Tuning a nanobody against a Cupriavidus AsnC family regulator

The target is an AsnC family transcriptional regulator from Cupriavidus, or possibly one domain of it. The modelled site spans a helix, neighbouring strands and a long C-terminal loop rich in acidic residues.

Target sequence: MPATADPTLRLDFRLTDDDLLGAMEWVLANARRTGLALQQLRFDASARHLVNATLTAADADRLHLFVRRLGNGMDVEILMADFGEDEPAADGRPGVPAAAEPELALHA

Starting nanobody (VHH) sequence: QLQLQESGPGLVKPSETLSLTCTVSGGSVSSGGYLWGWIRQPPGKGLEWIGHILHSEIPKYNPSLENRVTISVDTSKNQFSLKLSSVTAADTAVYYCARLKWYSRDSVRILVRGQGTLVTVSS

Predicted complex (target, then binder):
Amino acid sequence: MPATADPTLRLDFRLTDDDLLGAMEWVLANARRTGLALQQLRFDASARHLVNATLTAADADRLHLFVRRLGNGMDVEILMADFGEDEPAADGRPGVPAAAEPELALHA
Amino acid sequence: QLQLQESGPGLVKPSETLSLTCTVSGGSVSSGGYLWGWIRQPPGKGLEWIGHILHSEIPKYNPSLENRVTISVDTSKNQFSLKLSSVTAADTAVYYCARLKWYSRDSVRILVRGQGTLVTVSS
Repeated sequence: MPATADPTLRLDFRLTDDDLLGAMEWVLANARRTGLALQQLRFDASARHLVNATLTAADADRLHLFVRRLGNGMDVEILMADFGEDEPAADGRPGVPAAAEPELALHA
Repeated sequence: QLQLQESGPGLVKPSETLSLTCTVSGGSVSSGGYLWGWIRQPPGKGLEWIGHILHSEIPKYNPSLENRVTISVDTSKNQFSLKLSSVTAADTAVYYCARLKWYSRDSVRILVRGQGTLVTVSS
């Protein structure tokens, strides 16, 4: 997308409450109250209730506020939040290029 | 250019707390979308993710270490820190601070890291 595209959040989270519909409603209500627009939503119960969502907002601060609000919720575990704000330029920083660094597991 | 520098004692006695600080320059620890974290490499082994913090508020820790680890941010000093309690010889490693980004739900990649600091746990 060119420089005029709305800020975008790609978000992975897990619903951890027995009331999956209530937890999802809470997430979506928060997105709506924060002024976000939903672009894509996938739910996979077989992947331990994984949700993949793509959301946009008029400004990036709304996306960050939404993720902060989700992090304070007890029915949601954030697994990944990609705001898409920076892609490392291979020639634009000193030291190790990001593409050369290994993938590090979040589990032992 | 964004730069990270580890500081702290290079020698820690068993059972005590390892404490390191990362000073960030050329950028802000408050920048959105990034994880600020700690990684270590024991002698002769690969890199091990210790933990990270999102938005100065949301920590996540390696499950094997989580009962001994605290990561915190001091936005006024543009720093973040590691405390690892109850250390043993197994915690001897080169410790790196890093700006990270999710690579997948279960992994991260290093965007920028410091040069590393050797911490030896020895009596």

All structures and outcomes here are computed, and none has been checked by experiment. Residues are numbered sequentially along each chain, not by an antibody scheme. Each design mutates the incumbent, the best nanobody so far. That is initially the starting sequence, which cannot be placed reliably on the target.

What does K101A+R105G do? It removes two positive charges from CDR3, neither with a known partner, and is predicted to be deleterious. The placement stays uncertain, so contacts cannot explain why.

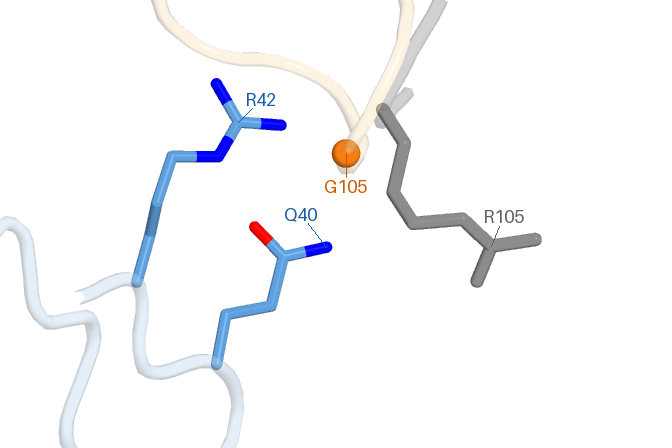
R105G near target Gln40 and Arg42, with the old binder overlaid on the new pose, the old side chain gray, the new one orange and target residues blue. Throughout, dashed lines are the polar contacts of just the one model drawn; only those that persist from model to model count as bonds in the text.

How about K60S+K101R? A CDR2 lysine becomes a small serine and a CDR3 lysine becomes arginine, both at positions without established contacts. The design is predicted to bind worse and finds no dependable pose.

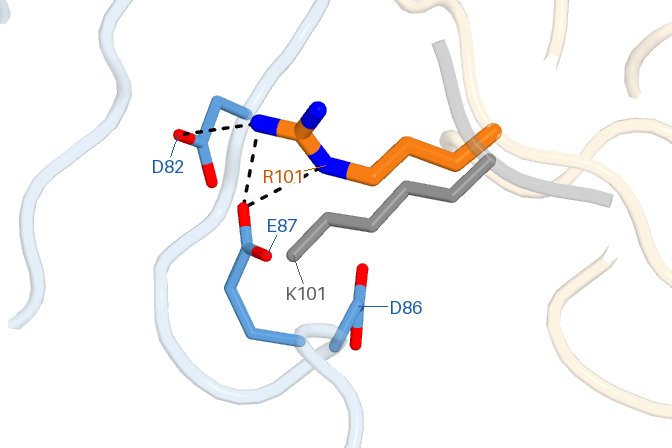
K101R beside target Asp82, Asp86 and Glu87.

What comes of L54R+I110V? This puts a charge in CDR2 and trims a CDR3 side chain, replacing two hydrophobic residues whose partners are unknown. It underperforms in silico, with its orientation unresolved.

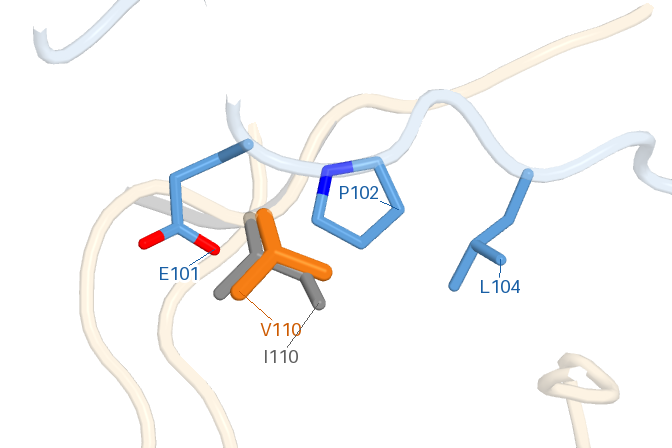
I110V near target Glu101, Pro102 and Leu104, with the old binder overlaid on the new pose.

How does R109N fare? Arg109 of CDR3, which has no assignable contact, becomes shorter and uncharged. The mutation is predicted to be deleterious. Arginine is thus preferred to asparagine here, though no trustworthy structure shows why.

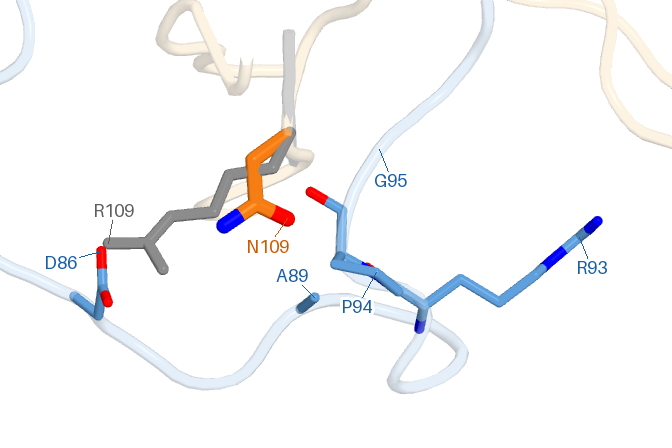
R109N near target Asp86, Ala89 and Arg93, with the old binder superposed on the new pose.

What if CDR3's Lys101 and Arg105, their partners undetermined, become more hydrophobic through K101V+R105Y? Predicted binding worsens and the pose remains unsettled. Both small and bulkier replacements of this pair lose ground, hinting that positive charge matters against this acidic target.

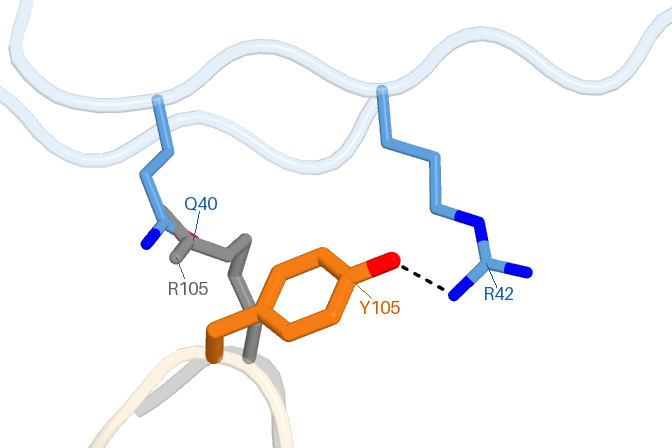
R105Y near target Gln40 and Arg42, with the old binder overlaid on the new pose.

What is the effect of G32H+D106T? It adds a side chain in CDR1 and removes an acid from CDR3, with no prior contacts to go on. The pair underperforms in silico, and the model is too uncertain to suggest a cause.

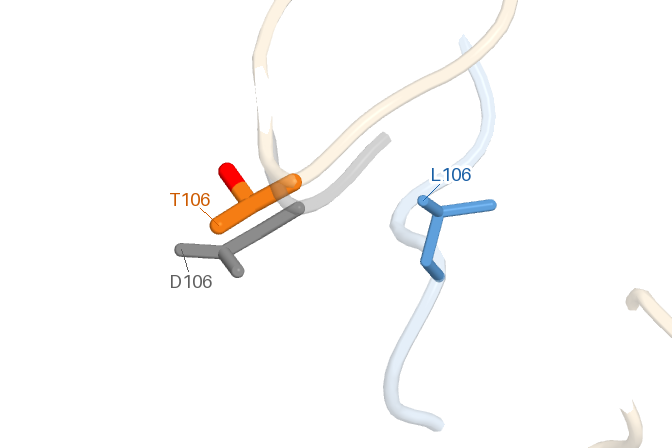
D106T beside target Leu106, with the old binder superposed on the new pose.

And R105S+D106L? Two adjacent CDR3 charges, neither with a defined partner, give way to serine and leucine. This is predicted to be deleterious, again without a credible binding mode.

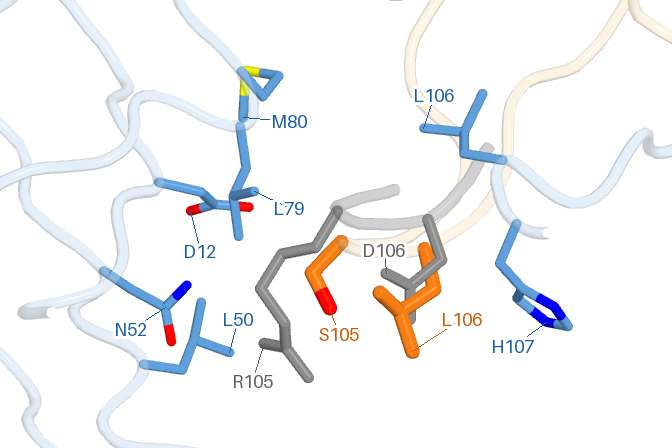
R105S+D106L with target residues including Asp12, Leu79, Leu106 and His107.

Where does Y103G+I110L lead? In CDR3, whose contacts are still unknown, it deletes an aromatic ring and shifts a side-chain branch. The design is predicted to bind worse and offers no firm geometry to interpret, so the starting sequence remains the incumbent.

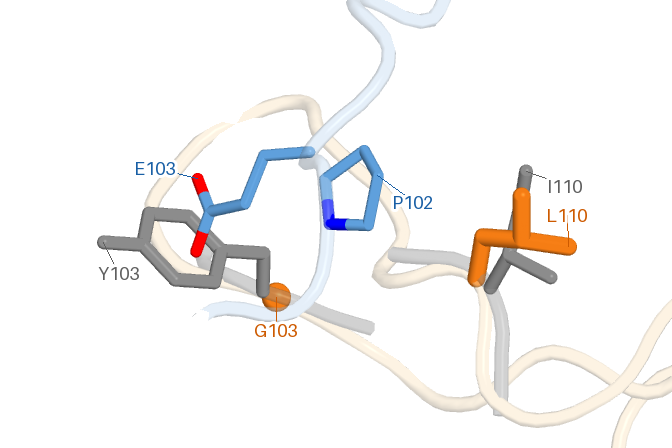
Y103G+I110L near target Pro102 and Glu103, with the old binder overlaid on the new pose.

What happens with E57I? Glu57 of CDR2, with no known partner, becomes a branched hydrophobic residue. The mutation is predicted to be beneficial and is carried forward. The nanobody now has a credible pose, with its Ile57 grazing Arg68 and Asn72 on the target helix. So light a contact hardly explains the gain; shedding a negative charge against an acidic target may contribute.

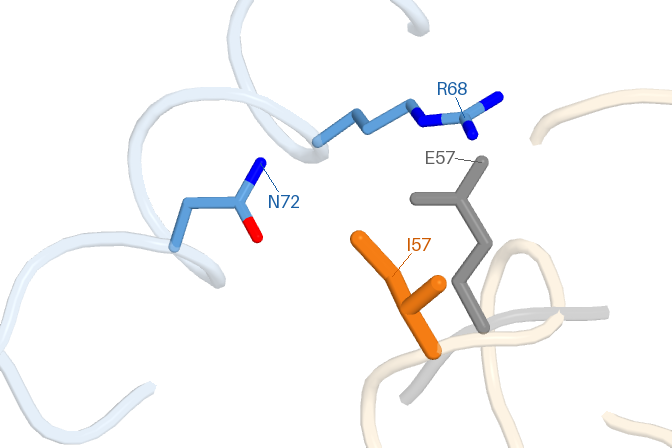
E57I beside target Arg68 and Asn72.

How does the neighbouring mutation I58V compare? The binder's Ile58 rests against target Gly71, and valine is one carbon smaller. The change is predicted to be neutral and is not kept. Val58 holds the same contact, suggesting that either side chain suffices. Binder His52 also meets target Leu106, to no evident advantage.

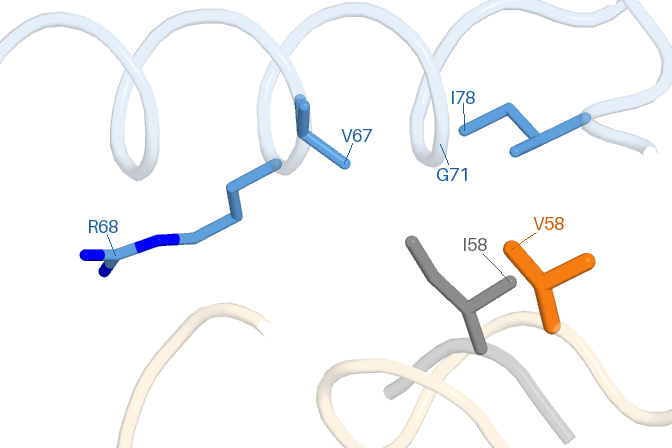
I58V among target Val67, Arg68, Gly71 and Ile78.

What does H55F+Y103R bring? His55 in CDR2 lies against target His64, Val67 and Arg68, while Tyr103 in CDR3 leans on target Glu103. The design outperforms the incumbent in silico by a wide margin and replaces it. Phe55 keeps the helix contacts and adds target Phe83, and Arg103 stays against Glu103 while forming a salt bridge with it. A less polar ring plausibly suits the valine and phenylalanine, as a positive charge suits the glutamate, but the two contributions cannot be separated.

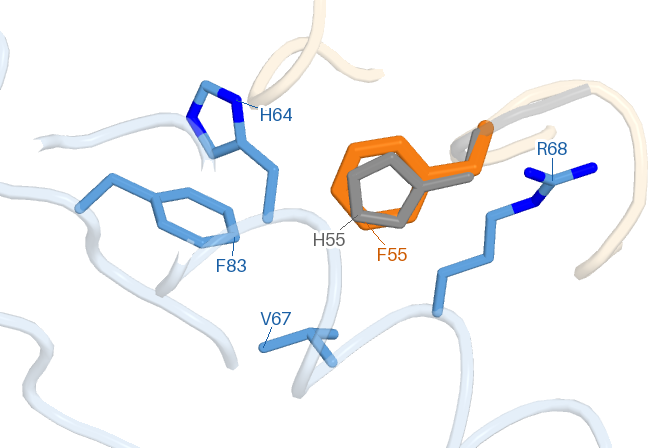
H55F among target His64, Val67, Arg68 and Phe83.

What about Y34K+R105L? Tyr34 in CDR1 brushes target Glu85 and Glu87. Arg105 in CDR3 lies along target Asp12, Leu50 and Leu79, making a salt bridge with the aspartate. This design is predicted to bind far worse. Lys34 finds no lasting partner, and Leu105 still touches Asp12 and Leu50 but loses Leu79 and the bridge. Leucine probably cannot replace arginine's reach and charge, though losing the tyrosine may also hurt.

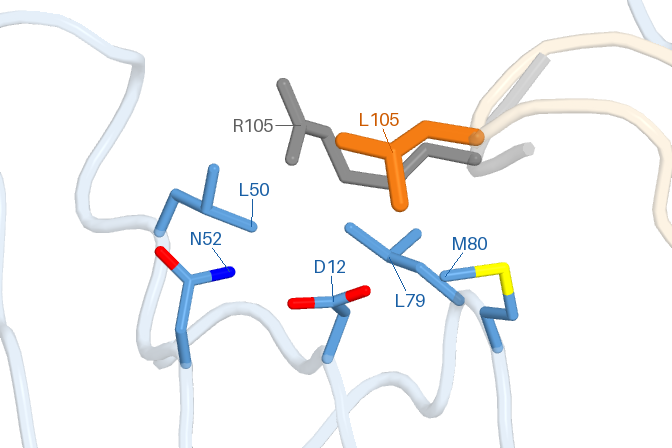
R105L with target residues including Asp12, Leu50 and Leu79.

What if the arginine moves along CDR3, through R105S+S107R? Arg105 bridges to target Asp12, and Ser107 sits against target Glu103 and hydrogen-bonds to it. The swap is predicted to be deleterious. Ser105 retains only target Leu79, Arg107 skims the target from Glu103 to Leu106, and binder Asp106 loses its contact with target His107. Two specific polar interactions seem to have been traded for loose ones.

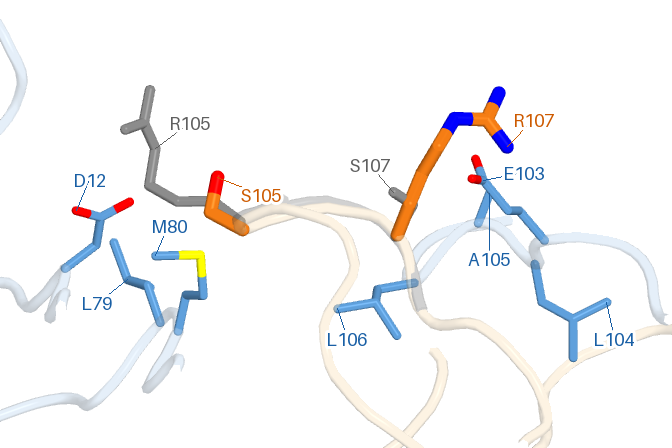
R105S+S107R with target residues including Asp12, Leu79, Glu103 and Leu106.

How does S56G+P59T turn out? Neither Ser56 nor Pro59 in CDR2 touches the target consistently. The design is predicted to bind better and becomes the incumbent. The new residues make no stable contact either, but binder Ile58, between them, now reaches target Val67. Adding glycine and removing proline both loosen a backbone, which may let the loop settle against the helix.

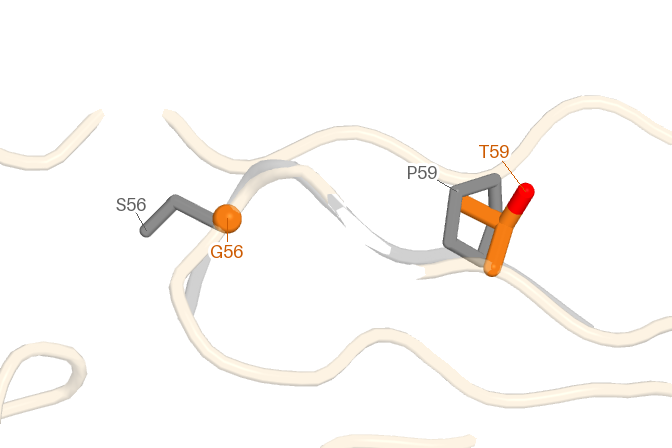
S56G+P59T, with no target residue close enough to be drawn.

What does R99F change? Arg99, at the base of CDR3, only glances off target Pro88. The mutant underperforms in silico, even though Phe99 sits more fully against that proline. The contacts do not explain this; losing a positive charge near the acidic loop is one possibility.

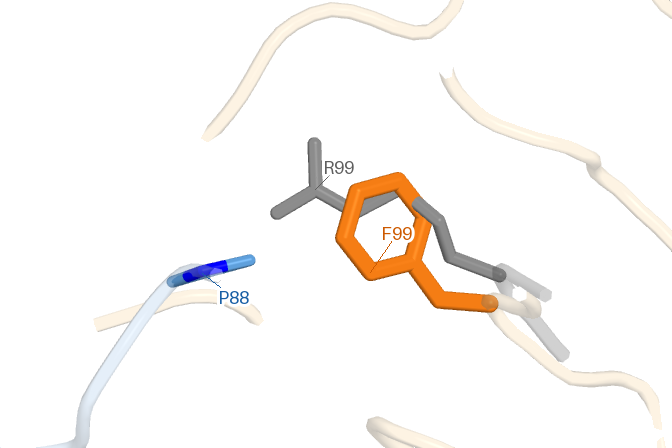
R99F beside target Pro88.

What follows from S104V+L111Y? In CDR3, Ser104 lightly touches target Met80, and Leu111 rests on target Glu87. The pair is predicted to be strongly deleterious. Val104 makes only faint contact with target Met80 and Glu103, and Tyr111 disengages. Further away, binder Leu47 loses its packing against target Leu104, as does binder Arg105 against target Asp12. The added bulk may shift CDR3 and disturb the wider interface.

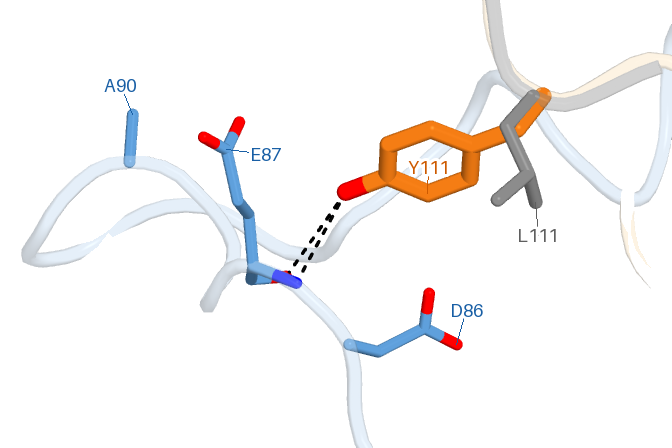
L111Y near target Asp86, Glu87 and Ala90.

How does R105D+R109H do? Binder Arg105 pairs with target Asp12 while touching Leu50 and Leu79, and binder Arg109 forms a salt bridge with target Glu87. The design is predicted to bind worse. Asp105 keeps the Leu79 contact but puts a negative charge beside Asp12, and His109 has no persistent partner. Repulsion and the lost bridges are the likely causes.

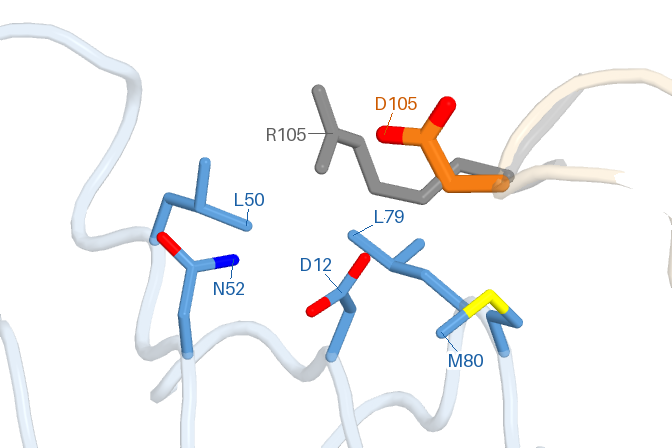
R105D with target residues including Asp12, Leu50 and Leu79.

The best design overall carries H55F+S56G+E57I+P59T+Y103R. It is predicted to bind far better than the start, though its modelled interface is only moderately certain.

Its sequence: QLQLQESGPGLVKPSETLSLTCTVSGGSVSSGGYLWGWIRQPPGKGLEWIGHILFGIITKYNPSLENRVTISVDTSKNQFSLKLSSVTAADTAVYYCARLKWRSRDSVRILVRGQGTLVTVSS

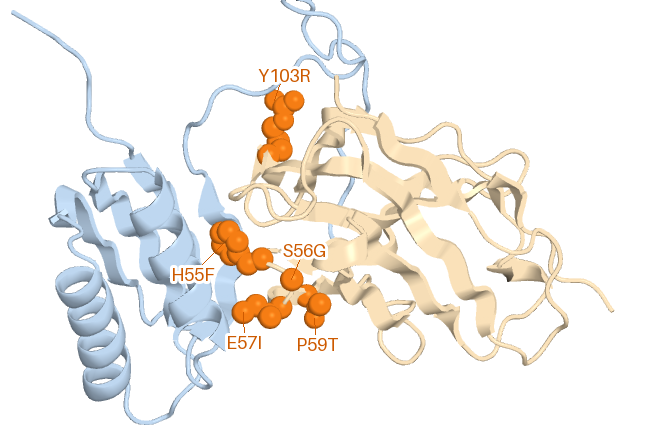
The final complex, with the target pale blue, the binder pale orange and side chains that differ from the start as orange spheres.

So what does this target want? At its helix, the predictions favor a hydrophobic CDR2: an aromatic Phe55 reaching to target Phe83, isoleucine over glutamate at 57, and isoleucine or valine at 58. Gly56 and Thr59 together appear to help indirectly.

Along the strands and loop, they favor a CDR3 that meets acids with long, positive side chains. Binder Lys101, Arg105 and Arg109 pair with target Asp82, Asp12 and Glu87 respectively, and framework Arg113 pairs with target Glu101. Binder Arg103 lies against target Glu103, although that salt bridge is absent from the final model.

Hydrophobic packing and backbone hydrogen bonds complete the modelled interface. Binder Trp102 covers the target strand from Leu79 to Ala81, and binder Asp106 and Val108 bond backbone to backbone with target Leu106 and Leu104. The nanobody's Ile39, Leu47, Trp49 and Ile110 gather around that same Leu104.

The predictions disfavor stripping positive charge from CDR3, placing an acid beside target Asp12, and enlarging binder positions 104 and 111 together. Every design that replaces binder Lys101 or Arg105 underperforms in silico, but always with a second mutation present, so the cleanest evidence for keeping arginine comes from positions 99 and 109.